How does a small protein grip a surface where greasy side chains sit right beside charged ones? The target here, a response regulator from Methanoregula sp., presents a helix and neighboring loops that mix leucines and a proline with glutamates. Covering hydrocarbon is generally favorable, but taking water away from a charge has a cost.

The target sequence: MTEKTVLIVEDEGLIALHLTETLENRRFRIIGTVHSGEMALQTLEKSQKPDLIIMDIGLTGSLDGIETARKIRQQYTIPIIFLTAYSDKNRMEKAKELSAVEYLIKPVTEEDLLTAIRNALDMPKP

The starting design, a 70-residue helical minibinder: MREEVLSYLEKAKNMYKEAIKKGVDPQFIKDFKKSLEKLTNAIENDTMLPEGQILMAQIMISLGEKFANQ

Every structure and outcome below is a model's prediction, with nothing measured in a lab.

At the start, the binder's second helix lies against target E12, G13, L14 and L17. Its third helix runs from target P107 past L14, L17 and H18 to E21. Each candidate is built on, and compared with, the best design so far, called the working design. Edits are always in the binder, and the target's residues are labeled as such.

The first candidate is E18L+F67R. E18, in helix 1, has no steady contact with the target, while F67, in helix 3, rests against target L17 and E21. The variant's predicted affinity is higher than the starting design's, and both edits are kept. R67 still covers target L17 and adds a salt bridge to E21, though binder L63 loses touch with target H18. Arginine plausibly suits this boundary, offering a hydrocarbon stem to the leucine and a positive tip to the glutamate, but E18L may also contribute.

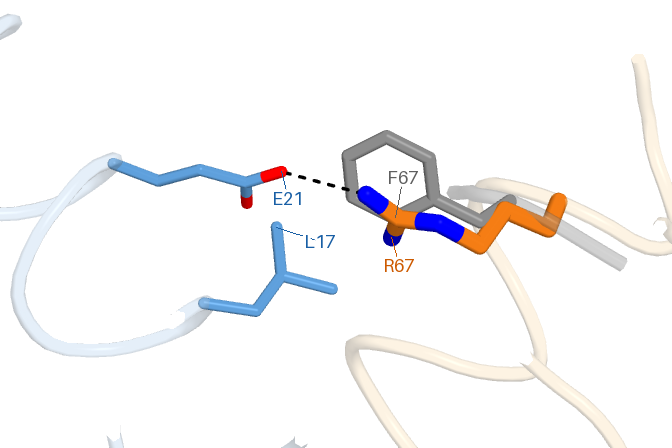
F67R beside target L17 and E21, with the old side chain gray, the new one orange and target residues blue. Throughout, dashed lines are the polar contacts of just the one model drawn; the text counts only contacts that most of the models share.

L55V+M56I alters two helix 3 residues that lie on target P107, with L55 also reaching target T109. The model says the pair greatly weakens the interface, so it is dropped. Both replacements still touch the proline, but the threonine contact is gone. Valine and isoleucine branch close to the backbone, which may cost both reach and helix stability.

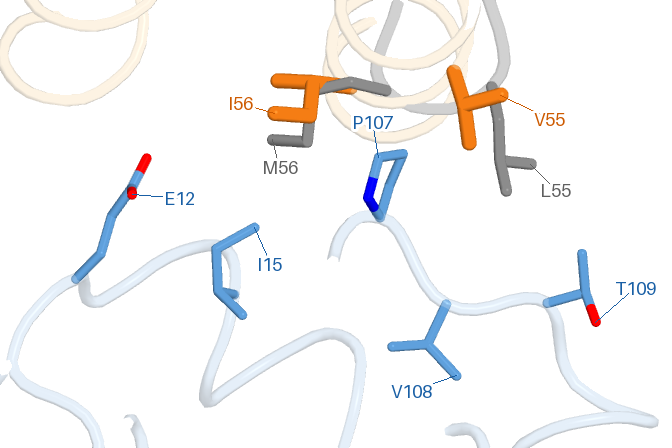
L55V+M56I near target P107, V108 and T109.

In M56W+I59L, the old residues touch target P107 and H18, respectively. Evaluated computationally, the edits hurt binding badly and are discarded. L59 keeps the histidine contact, but W56 only grazes target E12 and P107. Binder M48 and L63 lose target P107 and L17, respectively, while binder K38 gains packing against target E12. The indole may be too bulky for the space methionine fills.

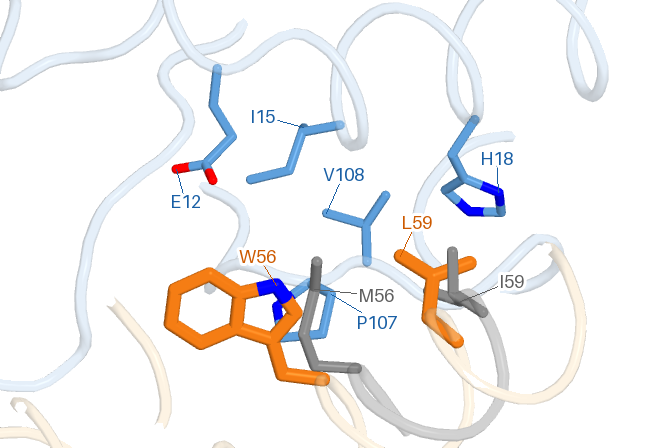
M56W+I59L with target E12, H18 and P107.

M60L+R67F changes the methionine on target L14 and the arginine spanning target L17 and E21. Affinity is estimated to be far below that of the working design, which stands. L60 hardly reaches target L14, and F67 retains target L17 without the salt bridge. Looser packing and the lost charge pair could both matter.

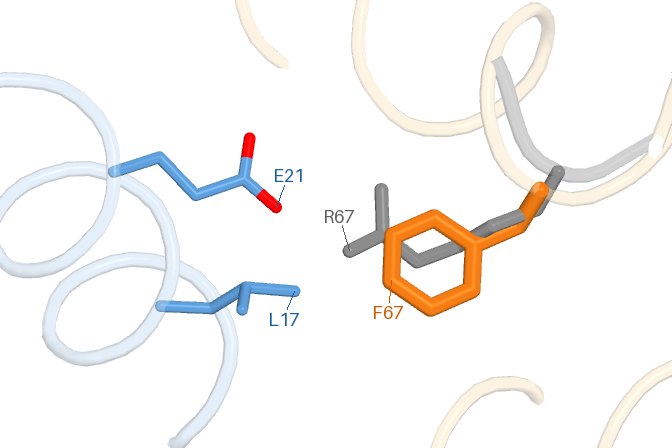
R67F beside target L17 and E21.

M1P+D46G+G52K+Q58K edits two loop positions and two in helix 3. Of these, G52 brushes target P107 and the others have no steady contact. Here's what the set does in the model: it raises affinity, and all four edits carry forward. K52 lies along target I105 and P107 and hydrogen-bonds to their backbone. Elsewhere, binder K38 gains packing on target E12, binder S35 loses its hydrogen bond there, and binder L49 leaves target Y86. Lysine's reach to the loop is the most visible explanation, although it is not tested alone.

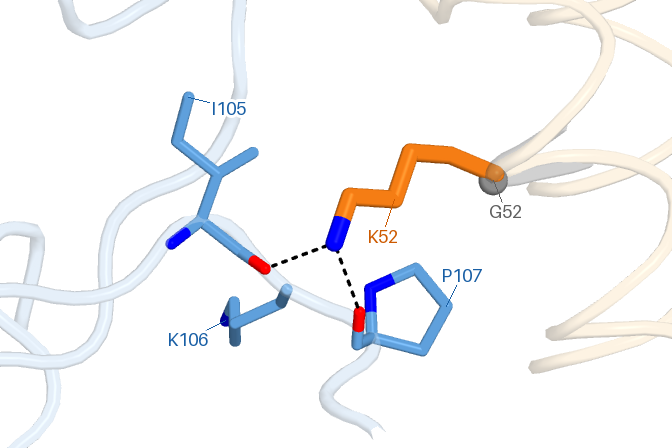
G52K next to target I105, K106 and P107.

Y8E+N41S changes residues in helices 1 and 2, neither in steady contact with the target. Predicted affinity comes out higher, making this the working design. The new residues make no steady contact either, so the contacts do not explain the gain.

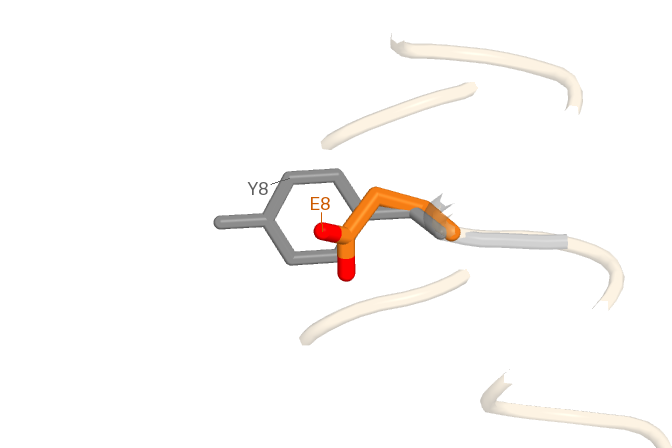
Y8E, with no target residue near enough to draw.

S41N+K52G+Q53F+R67F replaces the lysine on target I105 and P107, the arginine on target L17 and E21, and two residues without steady partners. The model predicts a much weaker interface, and the set is rejected. G52 barely meets the proline, F67 cannot form the salt bridge, and binder S35 slips off target L14. N41 and F53 add no contact. Losing polar attachments at both ends of helix 3 is a likely cause.

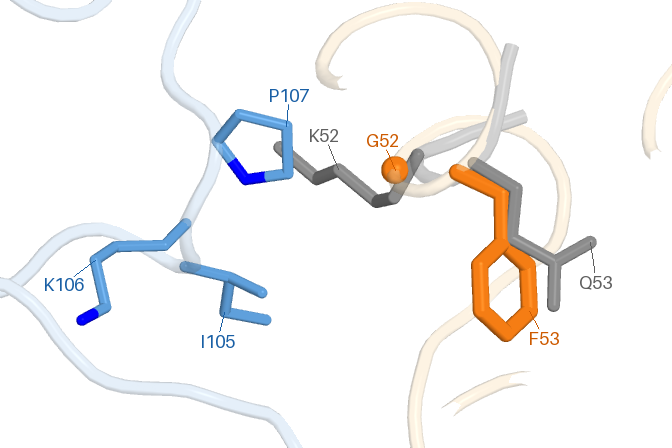
K52G+Q53F near target I105, K106 and P107.

F32D+L63N edits two hydrophobic residues that meet target L14 from different helices, with L63 also touching target L17. Computed binding suffers severely, and neither edit stays. The model cannot place this binder with confidence, so there are no new contacts to read. Presumably, short polar side chains make poor partners for the target's leucines.

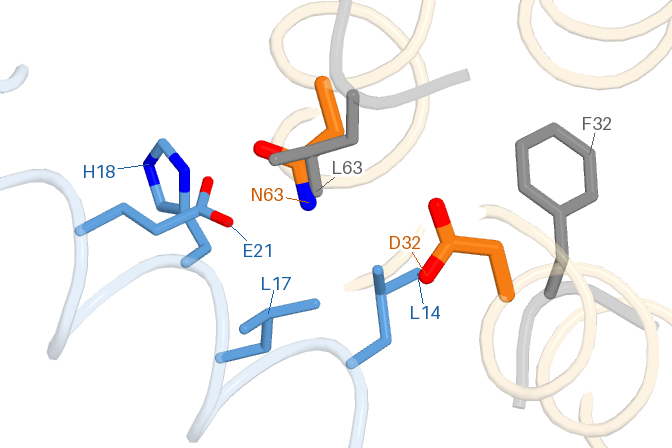
F32D+L63N with target L14, L17, H18 and E21.

D31M+K38W works on helix 2, where D31 sits against target G13 and K38 forms a salt bridge with target E12. Estimated affinity is lower than that of the working design, which is retained. M31 touches target G13 and L14, while W38 and binder M56 both pick up target I15. The extra hydrophobic contact apparently fails to repay the loss of the charged residues and the salt bridge.

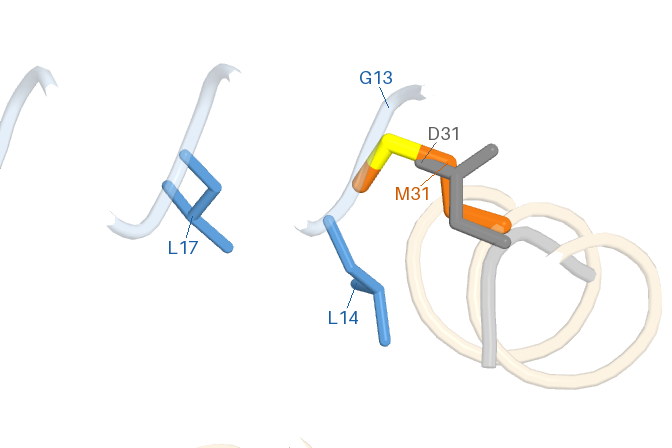
D31M beside target G13, L14 and L17.

F28L+D31H+S35N+K38N reworks more of that face. In the working design, F28 covers target L14 and L17, D31 meets target G13, S35 touches target L14 and again hydrogen-bonds to target E12, and K38 pairs with that glutamate. The predicted effect is a steep fall in affinity, so the edits are set aside. No reliable bound arrangement emerges. This face probably matters as a whole, but the blame cannot be divided.

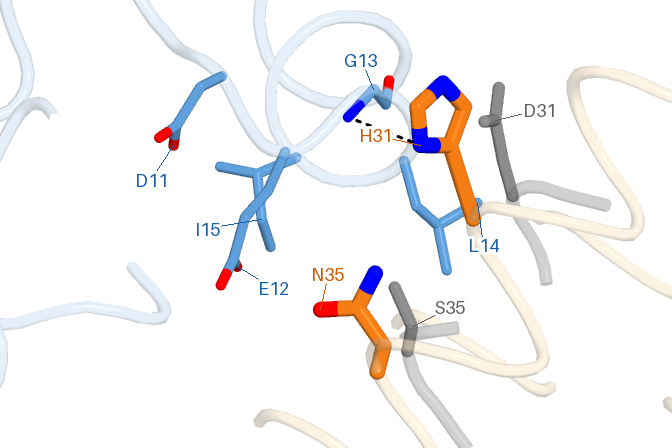
D31H+S35N near target E12, G13 and L14.

S62R+E65K puts positive charges at two helix 3 positions that lack steady target contacts. Modeled affinity seems about the same, and the working design stays as it is. R62 hydrogen-bonds to target H18 and forms a salt bridge with target E21, while K65 finds no partner. Binder K66 and R67 already pair with that glutamate, so another cation may have little to add.

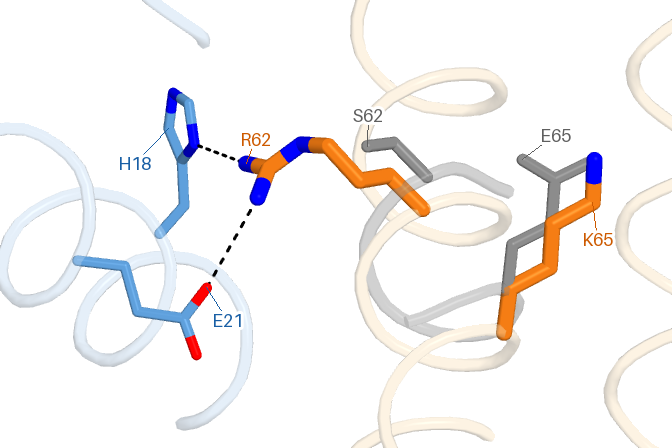
S62R+E65K with target H18 and E21.

In N14K+K52Y+M56K+R67F, N14 has no steady contact, K52 holds target I105 and P107, M56 lies on that proline, and R67 spans target L17 and E21. According to the model, the interface weakens sharply, and nothing is kept. Y52 rests on target K106 and P107 without the backbone hydrogen bonds, K56 trades the proline for a salt bridge to target E12, and F67 retains only target L17. The new charge pair seemingly cannot offset those losses.

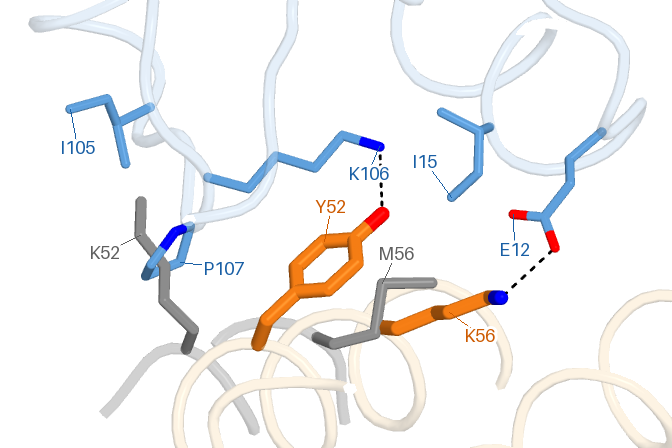
K52Y+M56K near target E12, K106 and P107.

K52A+L55Q changes the lysine bonded to the backbone of target I105 and P107, along with a leucine on the same proline. In the computed evaluation, the pair hurts binding greatly and is dropped. A52 only skims target A85, K106 and P107, while Q55 keeps the proline and hydrogen-bonds to the backbone of target V108. Binder E51 gains the proline, binder M56 loses it, and binder D31 leaves target G13. A new hydrogen bond appears to be no substitute for the original fit around this loop.

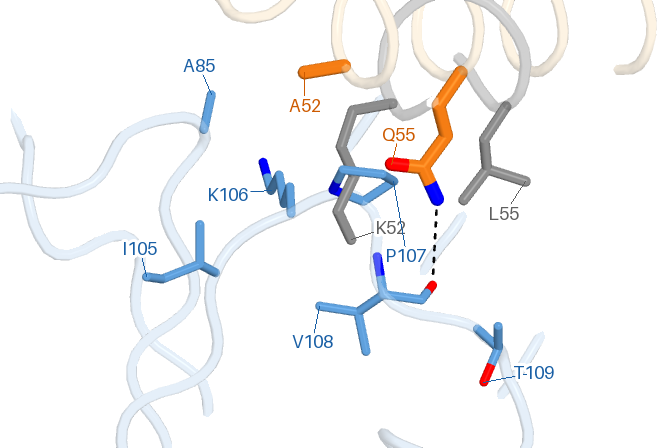
K52A+L55Q with target I105, P107 and V108.

F32L+K52Y+M56E+I59L edits the phenylalanine on target L14 and three residues around target P107, with K52 also reaching target I105 and I59 reaching target H18. Affinity is estimated to be far lower, and the candidate is discarded. Its placement on the target is uncertain. A carboxylate facing the proline could be costly, but so could any of the other edits.

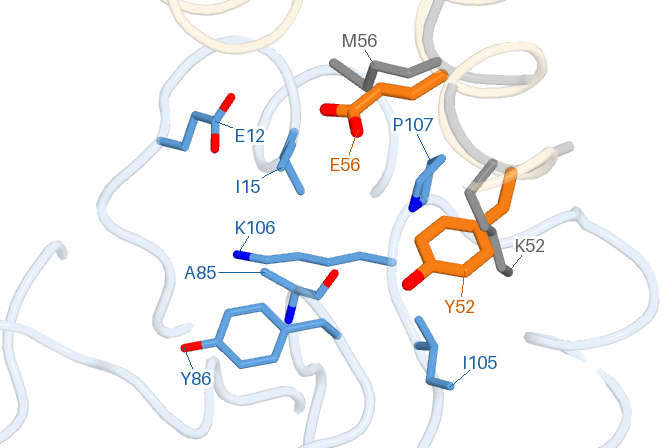
K52Y+M56E overlaid on the working design's pose, near target E12, I105 and P107.

In D31A+F32E+T47R+I59L, D31 touches target G13, F32 covers target L14, the loop residue T47 grazes target Y86, and I59 meets target H18 and P107. Here's the prediction: affinity drops a long way, so the working design holds. Again the model settles on no dependable binding position. Putting glutamate against a leucine is a reasonable suspect, though every edit to F32, even the hydrophobic one, has come with others and fared similarly.

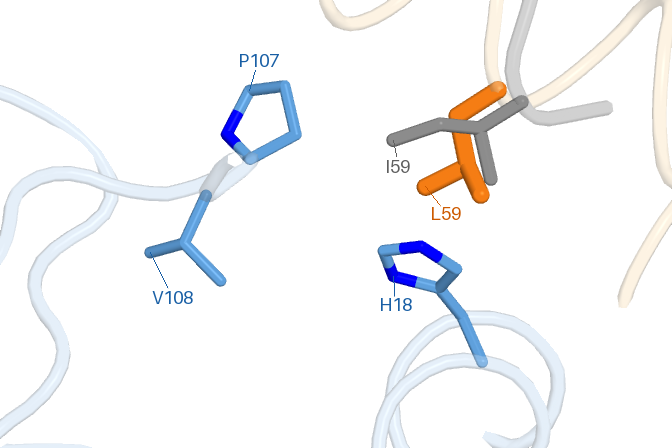
I59L overlaid on the working design's pose, with target H18, P107 and V108.

L63K+R67N replaces the leucine on target L14 and L17 and the arginine on target L17 and E21. Predicted affinity is much lower, and both edits are rejected. The binder sits differently, with K63 touching target L14 and pairing with target E21, and N67 making no steady contact. Neither covers target L17, suggesting that a salt bridge here needs the neighboring hydrophobic packing too.

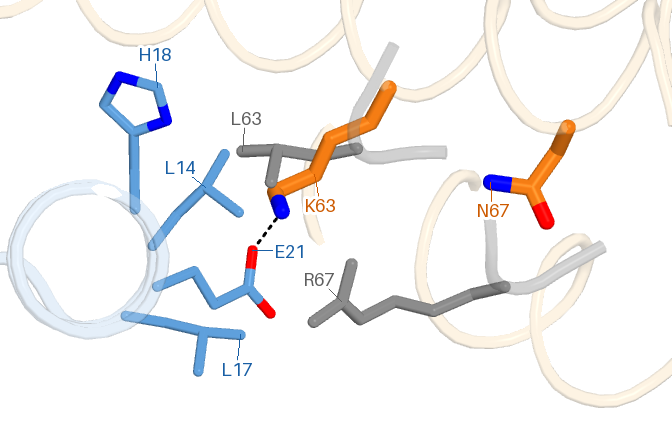
L63K+R67N beside target L14, L17, H18 and E21.

M56Q+L63Q puts glutamine in place of the methionine on target P107 and the leucine on target L14 and L17. The model says this weakens the interface greatly, so neither is adopted. Q56 still touches the proline. Q63 touches target L14 and hydrogen-bonds to its backbone, but loses target L17. Burying amides against hydrocarbon probably costs more than that bond returns.

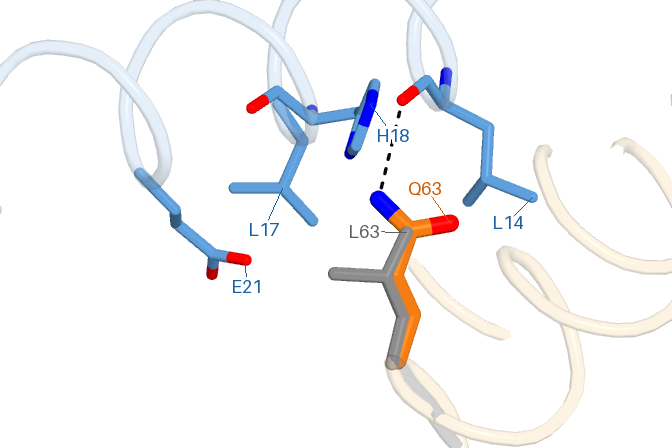
L63Q with target L14, L17, H18 and E21.

E8Y+R67F restores two starting residues, replacing a glutamate with no steady contact and the arginine on target L17 and E21. The pair hurts computed binding and is not kept. Y8 stays clear of the target, F67 holds target L17 without the salt bridge, and binder L63 regains target H18. This fits a preference for arginine at position 67, though position 8 may share responsibility.

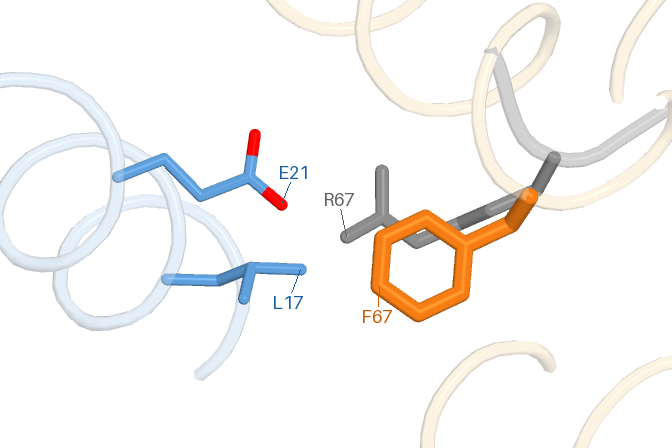
R67F next to target L17 and E21.

The best design overall is the one reached with Y8E+N41S. It carries M1P+Y8E+E18L+N41S+D46G+G52K+Q58K+F67R, has a confidently modeled interface, and is predicted to bind far better than the starting design.

Its sequence: PREEVLSELEKAKNMYKLAIKKGVDPQFIKDFKKSLEKLTSAIENGTMLPEKQILMAKIMISLGEKRANQ

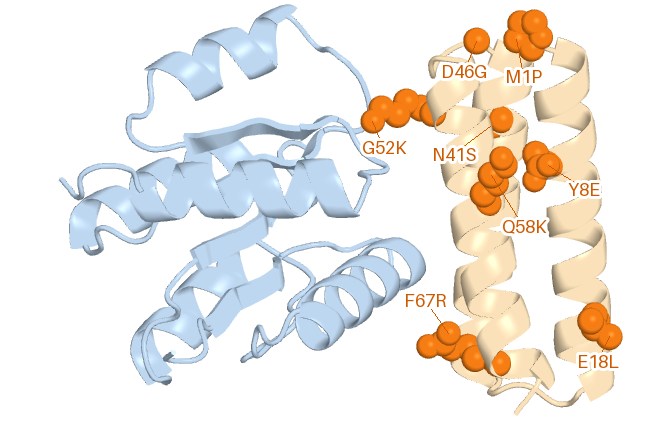
The whole final complex, with the target pale blue, the binder pale orange and side chains that differ from the start as orange spheres.

Against this target, the predictions favor a hydrophobic center with closely fitting side chains. Binder F28, F32, M60 and L63 cover the patch formed by target L14 and L17, while binder L55, M56 and I59 surround target P107, with I59 also meeting target H18. Every candidate that altered this set fared much worse, whether it introduced charge, polarity or just a different hydrophobic shape. Because edits always came in groups, the evidence is stronger for the set than for any one member.

Around that center, the predictions favor long, positively charged side chains with specific partners: K52 for the backbone of target I105 and P107, K38 for target E12, and K66 and R67 for target E21, with the arginine also covering target L17. They argue against trading K38, K52 or R67 for aromatic or short residues, and against giving up central packing for a new hydrogen bond or salt bridge. Adding yet another cation near target E21 brings no predicted gain.